The starting design is a 91-residue helical minibinder directed against a bacterial AP2 domain-containing protein. All structures and changes in binding described here are computed, not measured.

Target sequence: MTPPRNIIRVDHEASHTHAWRVTLQRHNDIVAKTFSDSIYGGKRKALKIAVAYRDERLRQYSHYAHAIWVRTRLRRNNTSGIPGVGRYEERINPHTGSTRVFWLTSWVNEQGDSRKRRFMVSHYGERQAKRLAVAERERQLTLVCASKSASL

Starting design: MEEFWMQWFDQLEELSELYKKTRDPKVLKKAFIETLEKMIEIAKELGLEEMQEEFEEKLEQVKDMDDEEFMEFFEFVIEIYEEEKKALFNQ

Predicted starting complex, target first:
């Protein structure tokens, strides 16, 4: 009988060990738990308990992994009133209050792909970052319009 | 989906271990980018289009960070990872 995923059979006569071992090997964090036949009422019953334990631990890993992703999303506030040009403040560490401030140019190129270009306030200053973002939008709109005229 | 998130957990453990060994933002940023690229490939293999798009967006965001911005973000990620890891092992 093929053992279930993440579960192995342990039979060691010298120590009188007959058990199922659940191992969720994750590099330096190995979750291992043994389900003894004698404690759980036999080989088949011990296996059922081992499978239930494995399934619950896998579900828990998935839950916490997803929670980490959700809690570490970069949150943005758009404070522009200009179409295709946005001013964003991203909070990159809410515990220290660290933020990124940038102007973003968004457009769709001649191939129909969404494109973005960022101008960091830390690099250019507030006024220049805005100027560059607005100029980039005008440049990209001109390029898209020229491409459409040429394909007529 | 459970397989995708378990891989994400494993990757965060590797990054947490690397963080114990170095505070070099260039080393850590390279490792984080490689991790995101690996997760994107896993999402493609599993047909998880929404996850693929989310991880691709994070990849672009991280590539735009300078060293200081990256370290602030990365240290927050590690902090949250350790919190959730503790919650997992206290059940």
């Amino acid at each position: 009988m093929t053992p279930p995923r993440n579960i192995i059979r342990v039979d060691h006569e010298a120590s009188h060990t007959h058990a199922w071992r659940v191992t969720l090997q994750r590099h330096n964090d190995i979750v291992a738990k043994t389900f003894s036949d004698s404690i759980y009422g036999g080989k088949r019953k011990a296996l059922k308990i081992a499978v239930a334990y494995r399934d619950e631990r896998l579900r828990q890993y998935s839950h916490y992994a997803h929670a980490i992703w959700v809690r570490t999303r970069l949150r943005r506030n758009n404070t522009s009133g200009i179409p295709g040009v946005g001013r964003y403040e991203e909070r990159i560490n809410p515990h220290t209050g660290s933020t990124r401030v940038f102007w973003l140019t968004s457009w769709v190129n001649e191939q129909g792909d969404s494109r973005k270009r960022r101008f960091m306030v830390s690099h250019y200053g507030e006024r220049q970052a805005k100027r560059l973002a607005v100029a980039e939008r005008e440049r990209q709109l001109t390029l898209v319009c020229a491409s459409k005229s040429a394909s007529l | 989906m459970e397989e995708f998130w378990m891989q994400w957990f494993d990757q965060l453990e590797e990054l947490s271990e690397l963080y114990k060994k170095t505070r070099d933002p260039k080393v850590l940023k390279k490792a984080f980018i490689e991790t995101l690229e690996k997760m994107i490939e896993i999402a493609k293999e599993l047909g998880l289009e929404e996850m693929q798009e989310e991880f691709e967006e994070k990849l672009e965001q991280v590539k735009d960070m300078d060293d200081e911005e990256f370290m602030e973000f990365f240290e927050f990620v590690i902090e949250i990872y350790e919190e959730e890891k503790k919650a997992l092992f206290n059940q």

Binder helices 1 and 4 lie against the target helix that carries Y61, Y64, A65, I68, W69 and T72. Helix 1 also reaches target R26 to D29, helix 4 meets the target loop around H95, and helix 3 faces target W69 and the arginine-rich loop from R73 to R76. Each mutant is built on and compared with the best design so far, called the reference.

## Mutant 1

The model estimates that F73K/A87W/L88Y leaves binding about the same. Binder W87 adds a hydrogen bond to target H95, and Y88 reaches target V31. Binder K73 keeps its contact with target L74 but brings a positive charge near target R118. The pose shifts and helix 1 loses contacts with target R26, H27 and N28, so gains and losses may cancel. The starting design remains the reference.

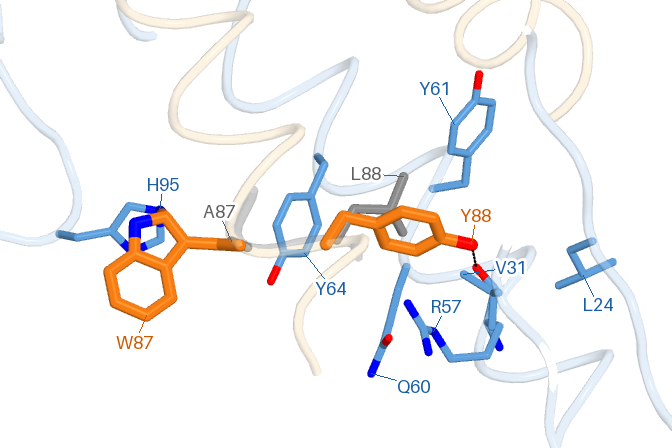
L88Y and A87W near target R57, Y61, Y64 and H95, with the old binder laid onto the new pose, old side chains gray, new ones orange and target residues blue. Dashes in these pictures mark polar contacts in a single prediction; the text follows the consensus of the predictions, so the two can differ.

## Mutant 2

The E17L/K85R/L88A mutant shows essentially unchanged predicted binding and is not kept. Binder L17 trades a hydrogen bond to target N28 for packing against H27, while R85 preserves the salt bridge to target D29. Binder A88 loses target Q60 but still touches Y61 and Y64, suggesting that a long side chain is not essential here.

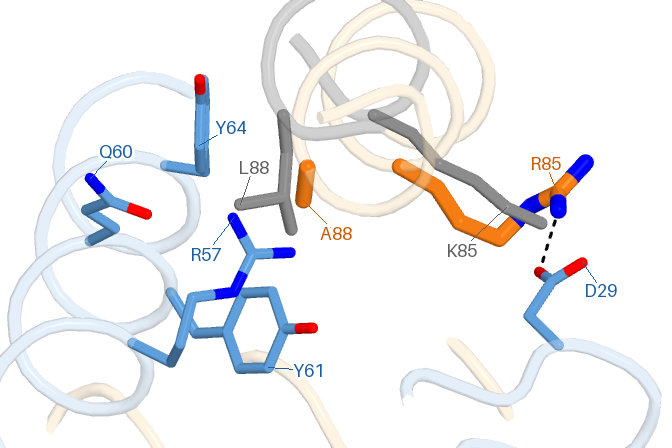
L88A and K85R with target D29, R57, Q60, Y61 and Y64.

## Mutant 3

For F9W/E13A/I80V, predicted binding improves on the reference. The larger ring of binder W9 keeps the phenylalanine's contacts with target Y61, A65 and I68 and adds Y64. E13A removes a negative charge close to target D29, and the alanine rests against target H27. Binder V80 retains the isoleucine's partners. Broader aromatic packing and relief of repulsion are both plausible causes, but they are not separated here. All three edits are carried forward.

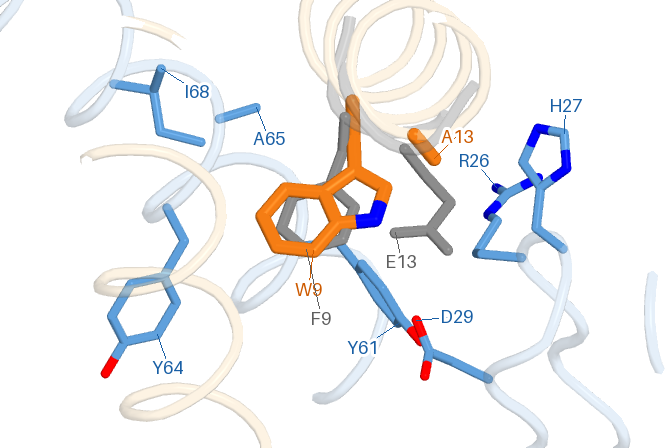
F9W and E13A with target H27, D29, Y61, Y64, A65 and I68.

## Mutant 4

By the model's estimate, E60Y/E79L/K85P diminishes binding. In the reference, binder E60 only grazes target R118, E79 hydrogen-bonds to target H95, and K85 pairs with target D29. The mutant cannot be placed reliably, so its contacts are unknown. Leucine and proline cannot make those polar interactions, and proline probably also disturbs helix 4. The edits are dropped.

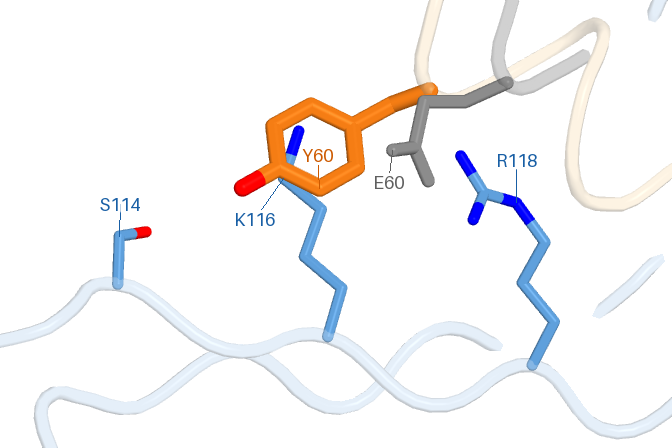
E60Y with target S114, K116 and R118.

## Mutant 5

The L36G/F76Y/Y81N mutant has poorer predicted binding and is discarded. Beforehand, binder F76 lies against target T72 and N93 to H95, Y81 covers target I68, and L36 scarcely reaches target W69. No trustworthy pose emerges afterwards. Glycine may destabilize helix 2, and asparagine offers little nonpolar surface to target I68, but neither explanation is tested alone.

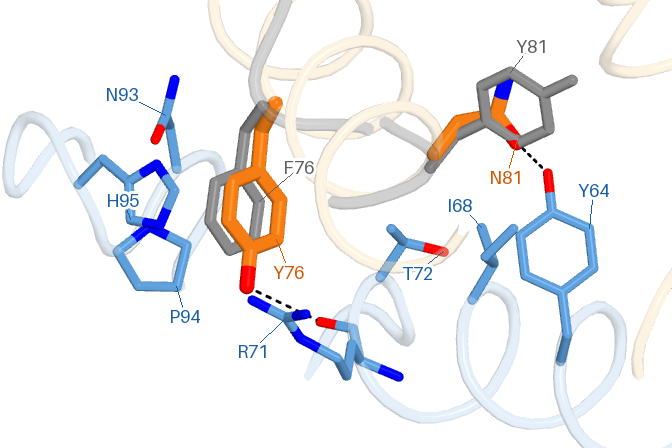
F76Y and Y81N with target I68, T72, N93, P94 and H95.

## Mutant 6

With Q61I/F76H, computed binding is about level with the reference, which stays in place. Binder I61 gives up hydrogen bonds to target E90 and R100 and lies along target L74, R75 and R76. Binder H76 loses the phenylalanine's packing on target N93 to H95. The contacts do not readily explain why these losses cost so little.

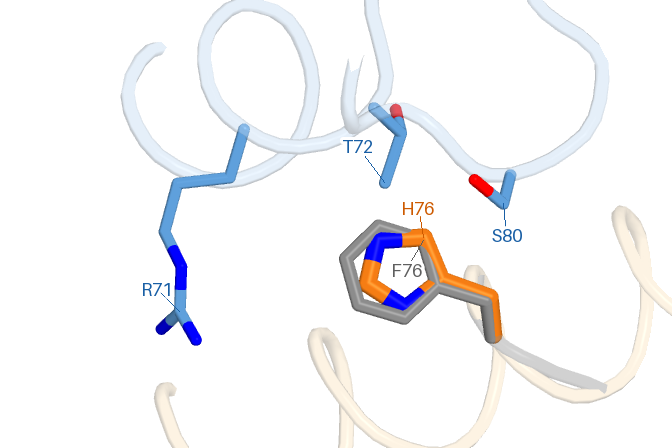
F76H with target R71, T72 and S80, the old binder overlaid on the new pose.

## Mutant 7

The model predicts that V77Y/E83Y weakens binding. In the reference, binder V77 sits against target T72, and E83 forms a salt bridge with target R71. Tyrosine may be too bulky for the first site and lacks the charge for the second, although the mutant's pose is too uncertain to confirm this. Neither edit is kept.

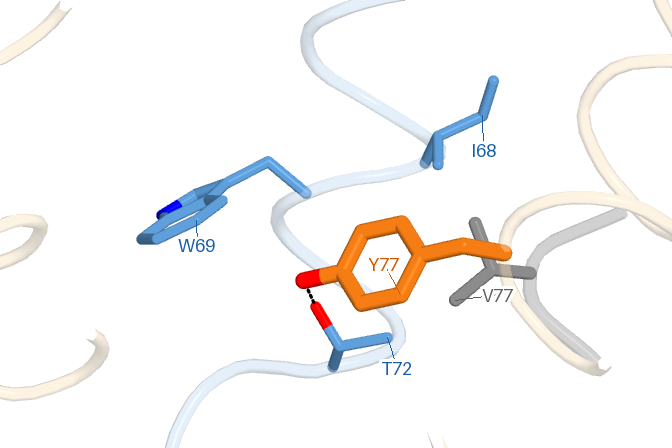
V77Y with target I68, W69 and T72.

## Mutant 8

The K58T/E84A/A87E mutant shows better predicted binding and becomes the reference. Binder T58 still packs against target W69 and L74, but its hydrogen bond moves from the backbone of target T72 to that of L74. Binder A84 retains target Y64 and I68 while losing a salt bridge to R71, and binder E87 stays on target Y64. Binder E54 gains packing on target W69 and R73, suggesting that helix 3 seats more closely, though no single edit can be credited.

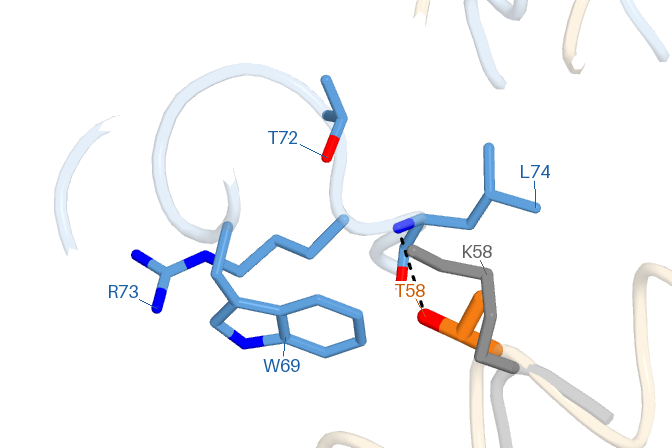
K58T with target W69, T72, R73 and L74.

## Mutant 9

For L88P, predicted binding falls below the reference. The binder's leucine packs against target Q60, Y61 and Y64, whereas proline only brushes Y64. Farther away, binder T58 loses its hold on target L74. Because alanine and tyrosine are tolerated at position 88 in earlier combinations, distortion of helix 4 is a likelier cause than size alone. Leucine is retained.

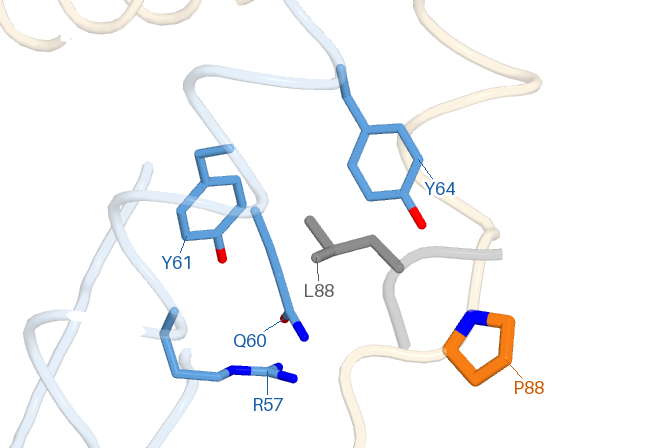
L88P with target R57, Q60, Y61 and Y64.

## Mutant 10

The model finds that E69Q makes little difference to binding. Binder E69 contacts target I92 and forms a salt bridge with target R100, while Q69 makes only marginal contact with target S80. This charge pair therefore appears dispensable. The reference is unchanged.

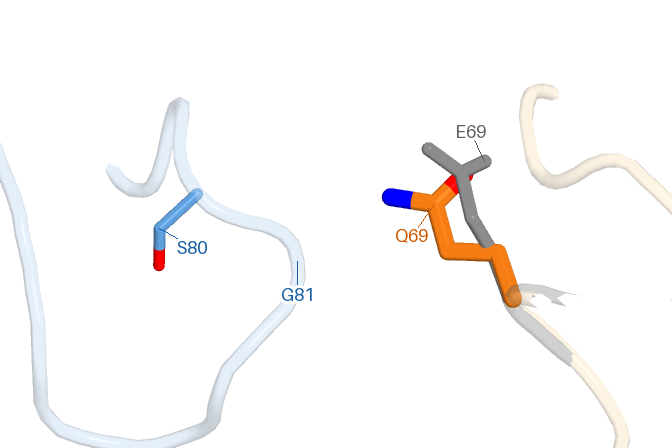
E69Q with target S80 and G81, the old binder overlaid on the new pose.

## Mutant 11

The E17F/F55L/T58S mutant is predicted to bind much like the reference and is not adopted. Binder position 17 hardly engages target N28 before or after, and binder L55 still meets target W69. Binder S58 keeps the hydrogen bond to the target L74 backbone but loses the threonine's packing. New contacts from binder M51 and M65 to target W69 and L74, respectively, may compensate.

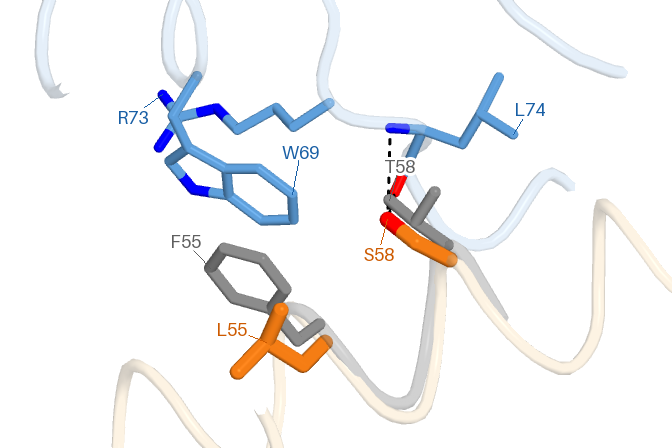
T58S and F55L with target W69, R73 and L74, the old binder overlaid on the new pose.

## Mutant 12

With D64E/F73Y/F76Y, modelled binding stays close to the reference. Binder E64 preserves the salt bridges to target R100 and R118, and binder Y76 keeps the phenylalanine's partners. Binder Y73 adds a hydrogen bond to the target T72 backbone and packing on target I92, without a clear net benefit in this combination. The edits are set aside.

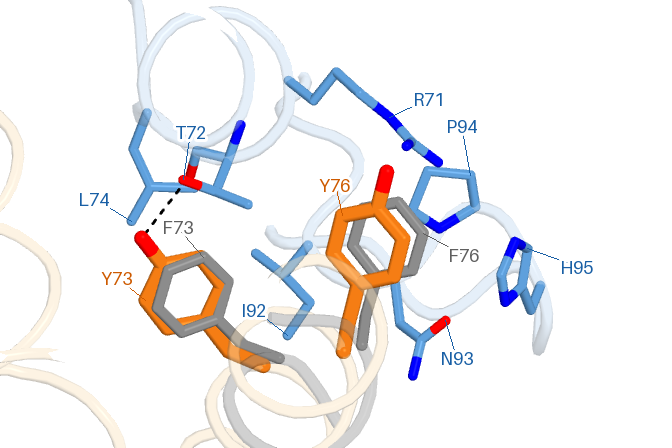
F76Y and F73Y with target T72, L74 and I92 to H95.

## Mutant 13

The model estimates that M6L strengthens binding. The binder's methionine touches target R26 and L58, whereas leucine sits among target L58, Y61 and S62, and binder W9 picks up R26. This single edit accounts for the gain, probably because a branched, less flexible side chain fits the target helix more snugly. M6L joins the reference.

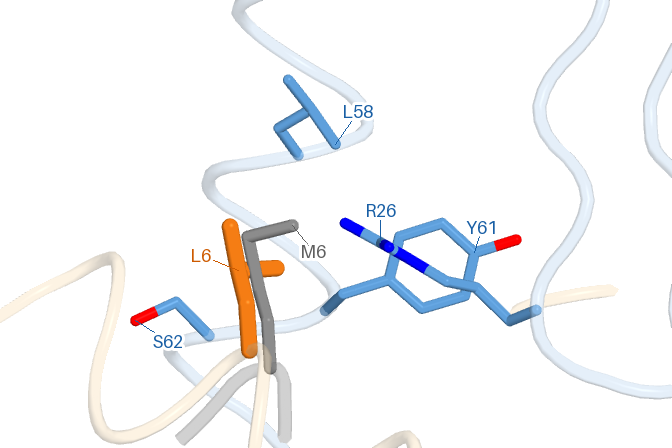
M6L with target R26, L58, Y61 and S62.

## Mutant 14

The W8L/W9Y/V80D mutant shows poorer computed binding and is rejected. Binder L8 no longer reaches target W69, and Y9 loses target Y64 and I68. Binder D80 forms salt bridges with target R71 and R75 but leaves T72, and the pose shifts. The new charge pairs apparently cannot replace the lost nonpolar packing, and a carboxylate against target I68 may carry its own cost.

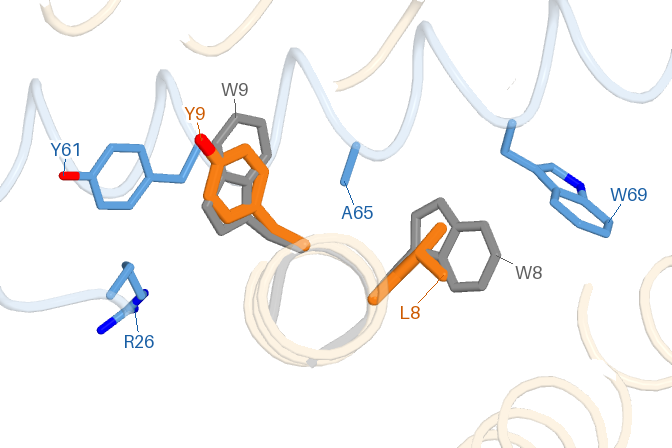
W9Y and W8L with target R26, Y61, A65 and W69, the old binder overlaid on the new pose.

## Mutant 15

For E17D/F73Y, predicted binding rises above the reference, and both edits are kept. The shorter binder D17 hydrogen-bonds to target H27 as well as N28, in place of the glutamate's packing. Binder Y73 keeps target L74 and adds packing on T72 and a hydrogen bond to its backbone. The same bond appears in mutant 12 without a net gain, so the benefit may come from D17 or depend on the surrounding sequence.

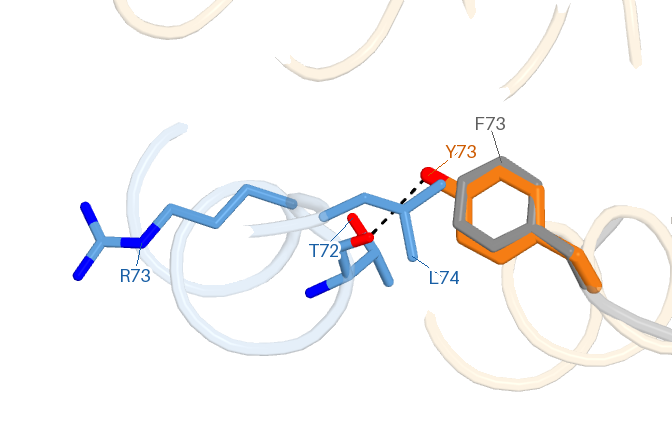
F73Y with target T72, R73 and L74, the old binder overlaid on the new pose.

## Mutant 16

According to the model, E14M improves binding. Both side chains lie against target H27, so the contacts alone do not explain the gain. Methionine may cover the histidine ring without the cost of partly burying a charge. The edit is carried forward.

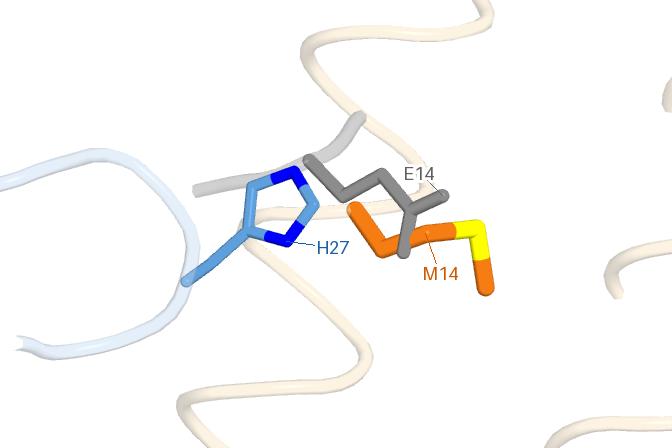
E14M with target H27.

## Mutant 17

The W5L/W9L/E54D mutant has weaker predicted binding and is not kept. Binder L5 loses target W69, and L9 loses target R26, Y64 and I68. Binder D54 gains a salt bridge to target R75 but gives up the hydrogen bond to W69. As in mutant 14, smaller replacements for tryptophan probably leave the target helix poorly covered, although the edits' separate effects are unknown.

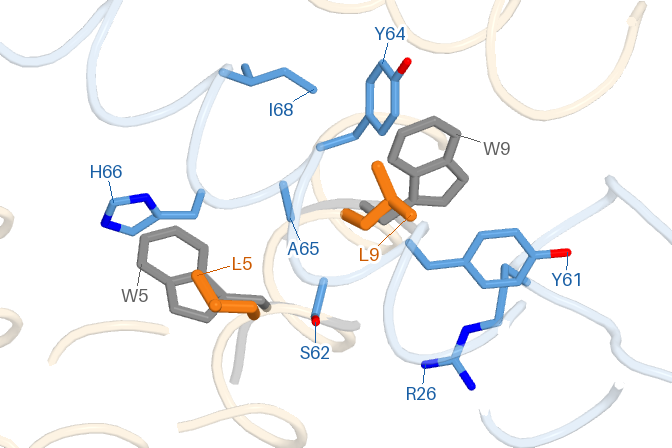
W9L and W5L with target R26, Y61, S62, Y64, A65, H66 and I68.

## Final design

The best design is mutant 16, which carries M6L/F9W/E13A/E14M/E17D/K58T/F73Y/I80V/E84A/A87E. It is predicted to bind far better than the starting design, and its interface is modelled with confidence.

Final sequence: MEEFWLQWWDQLAMLSDLYKKTRDPKVLKKAFIETLEKMIEIAKELGLEEMQEEFEETLEQVKDMDDEEFMEYFEFVIEVYEEAKKELFNQ

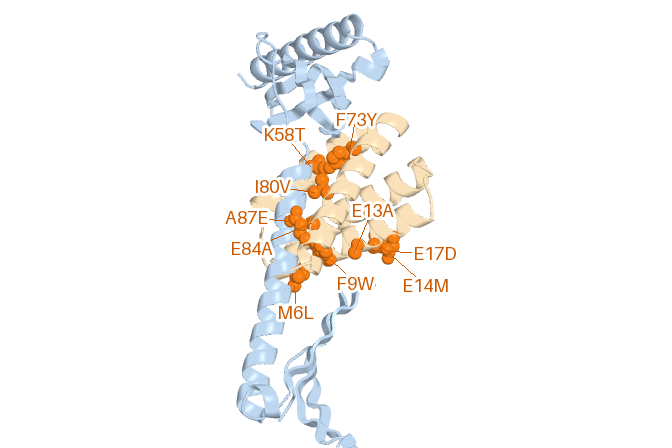
The final complex, with the target pale blue, the binder pale orange and side chains that differ from the start as orange spheres.

The predictions favor broad nonpolar coverage of the target helix from L58 to T72. On the binder, this means tryptophans at positions 5, 8 and 9, leucine at 6 and 88, and compact nonpolar residues at 77, 80 and 84. Beside target H27 to D29, they favor a small uncharged residue at binder position 13, methionine at 14 and a short hydrogen-bond acceptor at 17. Of the retained edits, only M6L and E14M are shown to help individually.

Around target W69 to L74, the favored binder combines packing with hydrogen bonds from E54, T58 and Y73, while an aromatic ring at 76 covers target N93 to H95. Some salt bridges, such as those from binder positions 69 and 84, appear expendable. The predictions argue against proline in helix 4 and, on the evidence of combined edits, against shrinking the helix 1 tryptophans, adding bulk at binder position 77, or placing small polar residues at 80 and 81.